The target was the 50S ribosomal protein L7ae-like protein from Eubacteriales.

Target sequence: MSSDIPLPAVYVAGLNQSKKLIKGGSARKAFAATDAEEKLVSVLKDLCSDAEIELDCTKTMEELGKLCEIDVGCAVCVVLK

Starting binder: GEEEAEIRQLIEIIREYIENVSASALGDEHFSEEEREELASLVEEAKEADDLESLRKILIRFNRIIVRNLDDDAADEEDEQQ

Predicted complex (target, then binder):
């Protein structure tokens, strides 16, 4: 079987929670959905730049929901440090 | 090694997040009675969990409840949105 079980990435979903975690220094990487509003993405770009973390904009809301293992789509989520 | 350090850091971040959210939820009217009961149960589970996988699963349940209640574009708290 795979010799490395990837360390499970731990996600927090939701715009408000993600912004707080990014500002607080607890986020390692952020995701904004390709089908999210551009204003939302612009805010996250600023926050991620300030926090010196990567912002990934390659996944849809549906894909982010699956990534976070929730039963709904989400526009924003972060991976914890 | 480095993996253990990353795991311990993640556990601490998850615990801190869960504690912060639960403290807010106790005074927050946005949650239904059922949601508050579920959040309280999850907080108790998180206090007993000491491994990343258990805490990760608890957080997924937290995420679902939080997203359903606070993820309606309320990040812009402008008064005109009444």

All structures and binding outcomes here were predicted from modeled complexes, not measured.

The first variant carried E53D, in the binder's third helix, where E53 only grazed target P8. The computed binding was essentially unaltered, so the starting design remained the reference. The shorter aspartate fell out of reach of the target, a loss that apparently mattered little.

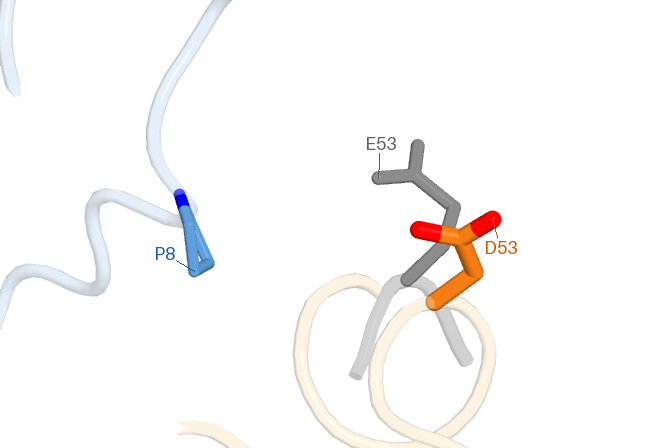
E53D beside target P8, with the old side chain gray, the new one orange and target residues blue. Here and below, any dashes link polar atoms that lie close in one sampled model; the text goes by what most predictions agree on, which may be fewer bonds.

Next came Y17F+N63R. Binder Y17, in helix 1, lay against target V12, Q17 and L21, while N63, in helix 3, touched target V12 and A13 and hydrogen-bonded to the backbone of Y11 and A13. This sequence was predicted to bind far more loosely. No reliable pose emerged. A long arginine may have been unable to replace the compact amide, though the missing tyrosine hydroxyl could also have mattered.

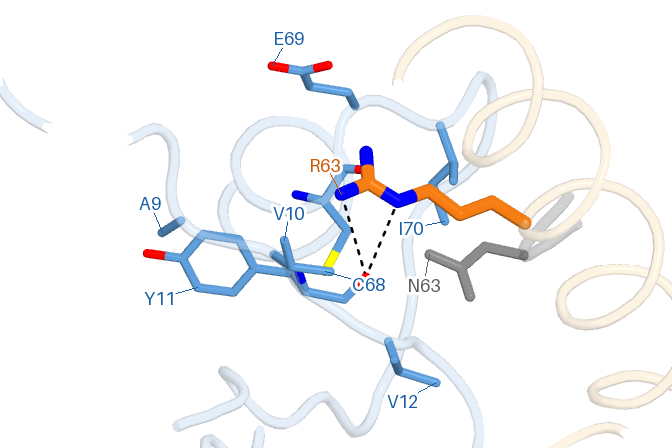
N63R with target residues A9 to V12 and C68 to I70.

E3Y+E6R changed the start of helix 1, where E3 had no lasting contact and E6 brushed target L7. The predicted effect was favorable, and this became the reference. Y3 now rested on target I5 and R6 on L7, while binder I7 gained target P8 and binder L10 lost target K81. A ring and a long arginine stem probably covered this nonpolar loop better than two glutamates.

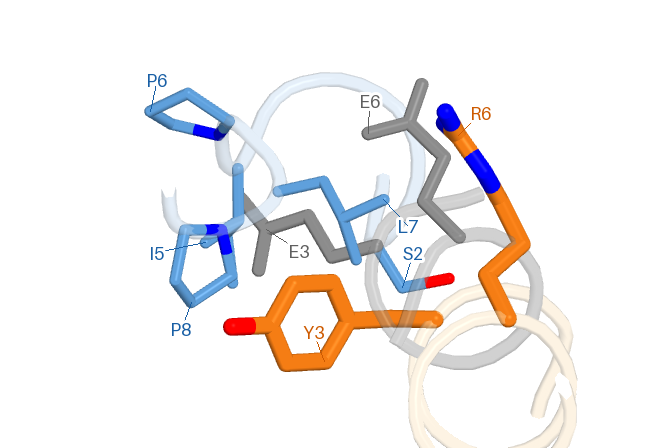
E3Y+E6R along target S2, I5, P6, L7 and P8.

L10F+L59F replaced the binder leucines that met target L7, V10 and L80, and target V12, respectively. The modeled grip loosened greatly. The complex could not be placed with confidence; one or both rings may have been too bulky for the space against the target's strands.

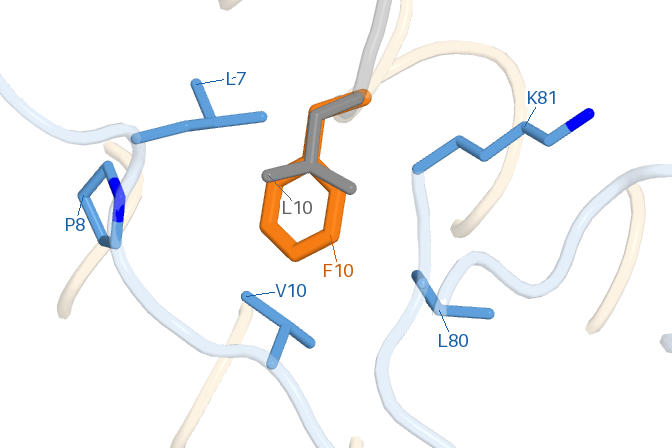
L10F, laid onto the earlier pose, among target L7, P8, V10, L80 and K81.

In I14G+R64L, binder I14 had rested on target V10, and R64 had touched target I70 and formed a salt bridge with D71. The predicted hold was neither tighter nor looser, and the reference stood. G14 only skimmed target L80, while L64 lay against target I70 and V72. Binder L52 picked up target V10, and L59 lost V12. New nonpolar contacts may have offset the losses.

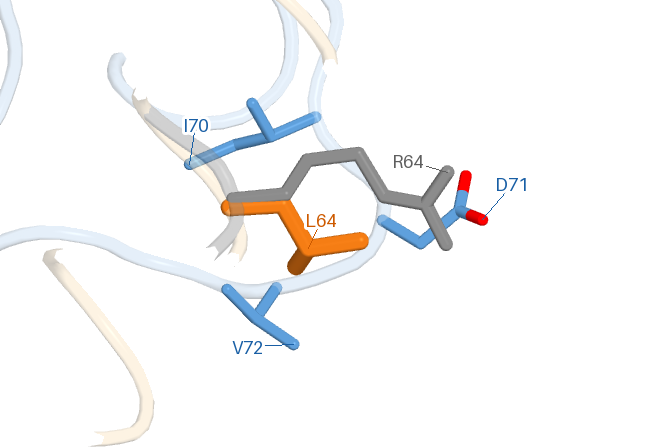
R64L beside target I70, D71 and V72.

I13L+V21E altered helix 1, where I13 contacted target L80 and V21 just reached target Q17. Predicted affinity improved, making this the reference. L13 kept target L80 and added S26, while E21 hydrogen-bonded to target Q17 and formed a salt bridge with K20. Glutamate seemed well suited to that polar, basic helix, but either mutation could have supplied the gain.

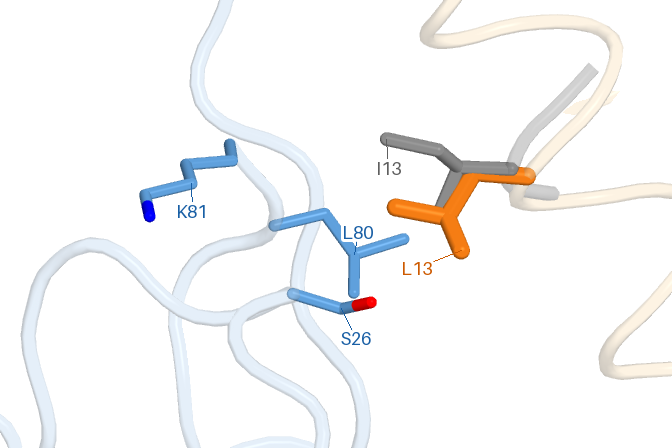
I13L with target S26, L80 and K81.

R56N+A74R involved binder R56, which touched target V10 and paired with E69, and A74, a tail residue then free of the target. Computed binding hardly moved, and neither mutation was kept. N56 retained target V10 without the salt bridge, and R74 grazed target N16. The ion pair thus looked dispensable, at least in this combination.

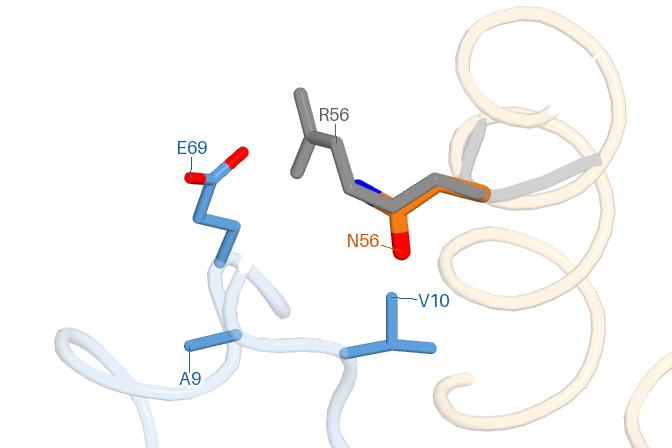
R56N near target A9, V10 and E69.

L70E lay in the loop after helix 3, where the leucine made glancing contact with target Q17. The sequence was predicted to bind more tightly and became the reference. E70 settled against target G14 and L15 and hydrogen-bonded to the L15 backbone. Binder A74 also gained target L15, although Y3 lost a contact with L7. The carboxylate probably anchored the loop through a backbone bond that leucine's side chain could not make.

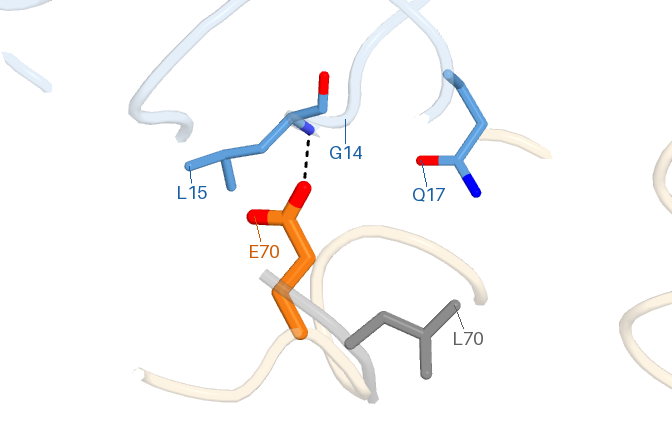
L70E with target G14, L15 and Q17.

K47E+L55V changed residues in helices 2 and 3 that did not engage the target. The predicted effect was negligible, and the reference stayed. Both replacements also remained clear of the target, which likely explained the indifference. Binder A74 slipped off target L15.

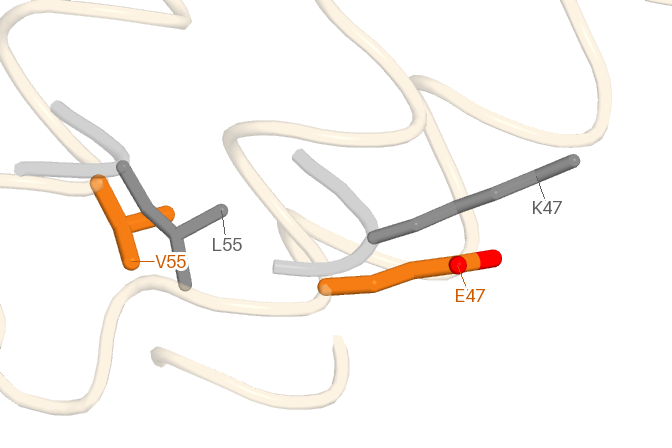
K47E+L55V, with no target residue close enough to draw.

E78A removed a tail glutamate at the fringe of target K39. The modeled grip neither tightened nor loosened appreciably, so it was not retained. A78 stayed off the target, binder R64 gained a salt bridge to target D71, and A74 lost L15. The acid had presumably contributed little.

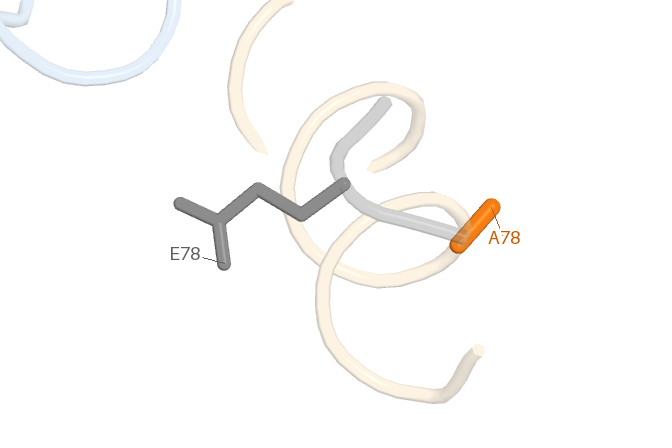
E78A, with the old binder laid onto the new pose and no target residue within drawing range.

I14V+R36K shortened the binder side chain resting on target V10 and exchanged a helix 2 residue away from the interface. The predicted hold was much the same, leaving the reference in place. V14 only brushed target V10 and L80, and K36 touched nothing on the target. Binder L52 gained V10, perhaps compensating, while A74 again lost L15.

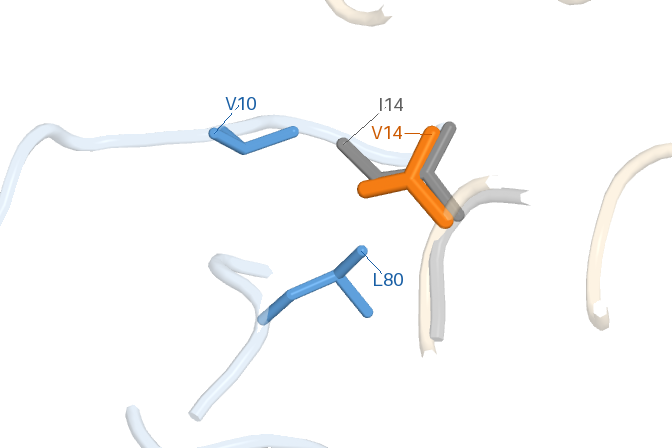
I14V beside target V10 and L80.

I14V was then tried alone, against the same isoleucine contact with target V10. Predicted affinity held steady, and the isoleucine was kept. Again V14 made only light contact, L52 reached target V10 and A74 lost L15; binder Y3 also regained target L7. Together with the glycine variant, this suggested that position 14 tolerated smaller residues.

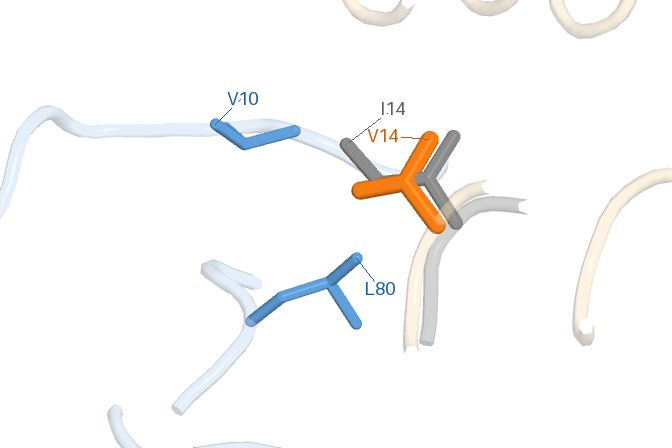
I14V as a single mutation, with target V10 and L80.

V67M lengthened a helix 3 residue nestled against target A13, I70 and V72. Computed binding was weaker. M67 kept target A13 and I70, lost V72 and reached G14 and C74, while binder R64 and R68 gained polar contacts. However, binder N63 lost its contacts with target V12 and A13, including the A13 backbone hydrogen bond. The longer side chain probably pushed this part of the helix out of position.

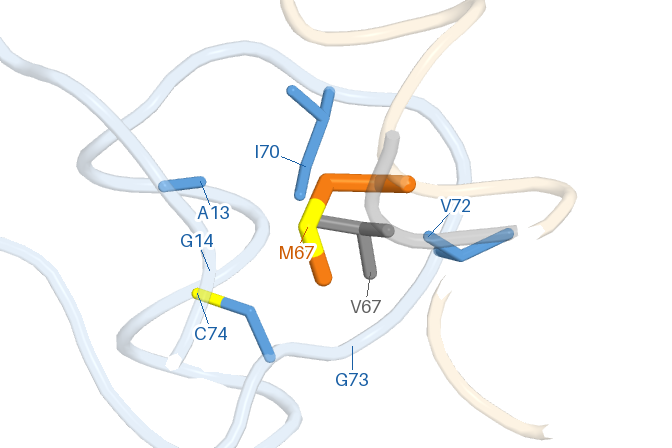
V67M among target A13, G14, I70, V72, G73 and C74.

S24E+E34A changed positions in helices 1 and 2 with no persistent target contacts. The sequence was predicted to bind about as tightly as the reference and was set aside. E24 formed a salt bridge with target K20, A34 remained uninvolved, and binder A74 lost target L15. With binder E21 already paired to K20, a second acid may have had little to add.

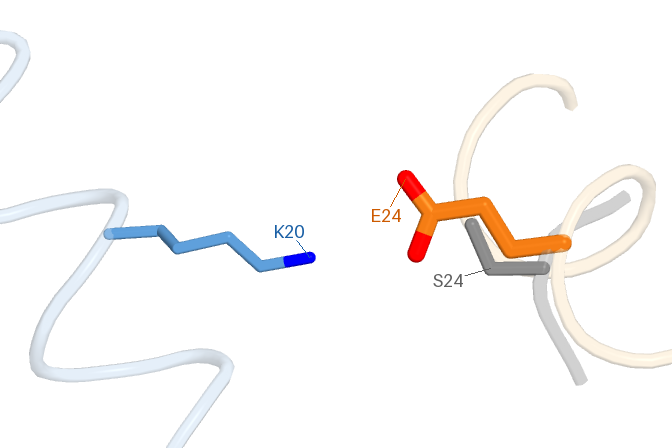
S24E beside target K20.

A75N replaced a tail alanine that skirted target E37, K39 and L40. The predicted effect was close to nil, and the reference was unchanged. N75 made no lasting contact, while binder R64 came against target D71. This stretch of tail seemed only loosely engaged.

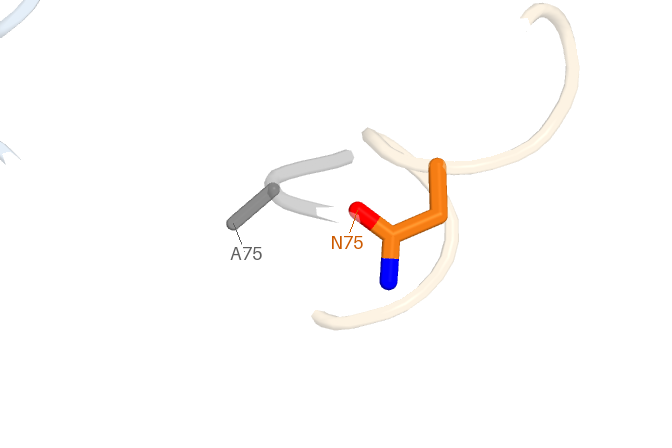
A75N, with the old binder laid onto the new pose and no target residue near enough to show.

L10W+Y17F altered binder L10, then against target V10 and L80, and Y17, against target V12, Q17 and L21. The modeled grip loosened sharply. Yet F17 kept the tyrosine's partners, and W10, though losing target L80, touched L7, P8, V10 and K81 and hydrogen-bonded to the K81 backbone. Binder L13 lost target S26, while R64 and E70 gained polar contacts. These changes did not explain so large a drop. Both Y17F and a ring at position 10 had appeared in earlier unfavorable pairs, but neither was tested alone.

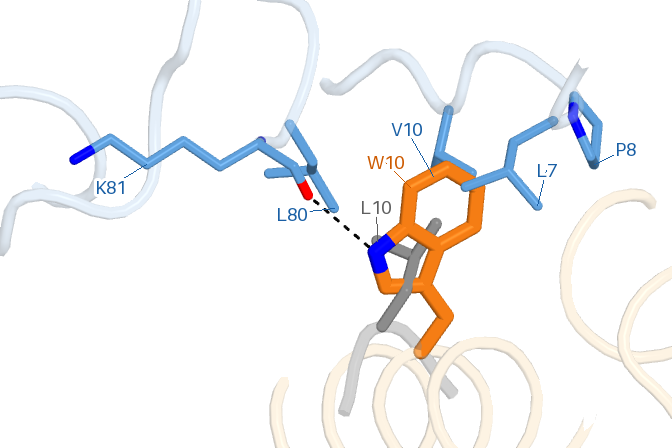
L10W among target L7, P8, V10, L80 and K81.

I60F+D76E changed binder I60, in helix 3 against target E69, and D76, a tail acid near the like-charged target E37. The predicted hold was far looser. F60 still touched target E69 and E76 stayed clear of the target, but binder R56 lost its salt bridge to E69 and A74 lost L15. Both losses had been tolerated elsewhere, so they hardly accounted for the result; crowding by the ring was one possibility.

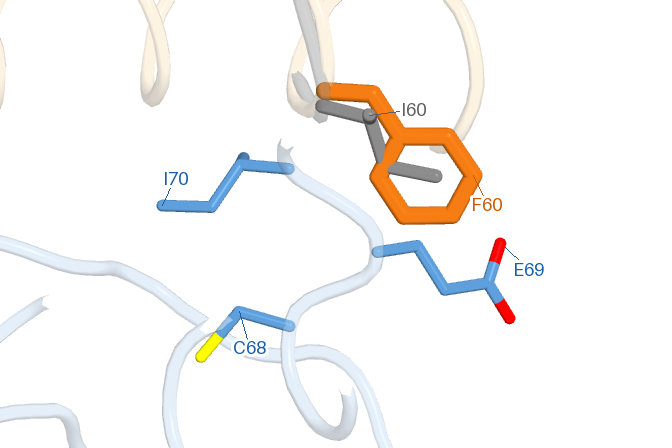
I60F against target C68, E69 and I70.

The best design carried E3Y+E6R+I13L+V21E+L70E. It was predicted to bind far better than the start, with a confidently modeled interface.

Final binder: GEYEARIRQLIELIREYIENESASALGDEHFSEEEREELASLVEEAKEADDLESLRKILIRFNRIIVRNEDDDAADEEDEQQ

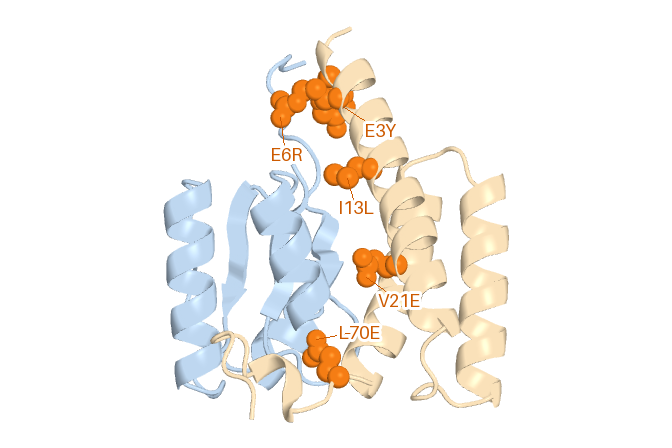
The final complex, with the target pale blue, the binder pale orange and the side chains differing from the start as orange spheres.

Overall, the predictions favored a close-fitting center on binder helices 1 and 3, with L10, L13, Y17 and L59 covering target V10, V12, L21 and L80. Beside these, the best design kept a compact amide at N63 for the target backbone at Y11 and A13, and modest aliphatic side chains at I60 and V67. Gains came at the edges: Y3 and R6 together over target I5 and L7, L13 together with an acid at 21 facing target Q17 and K20, and an acid at 70 bonding to the target L15 backbone.

The predictions argued against methionine at binder position 67 and, on the evidence of paired mutations only, against rings at 10, 59 or 60, arginine at 63 and removal of the Y17 hydroxyl. Smaller residues at 14, and salt bridges lost at 56 and 64 or added at 24, made little predicted difference in the variants tried.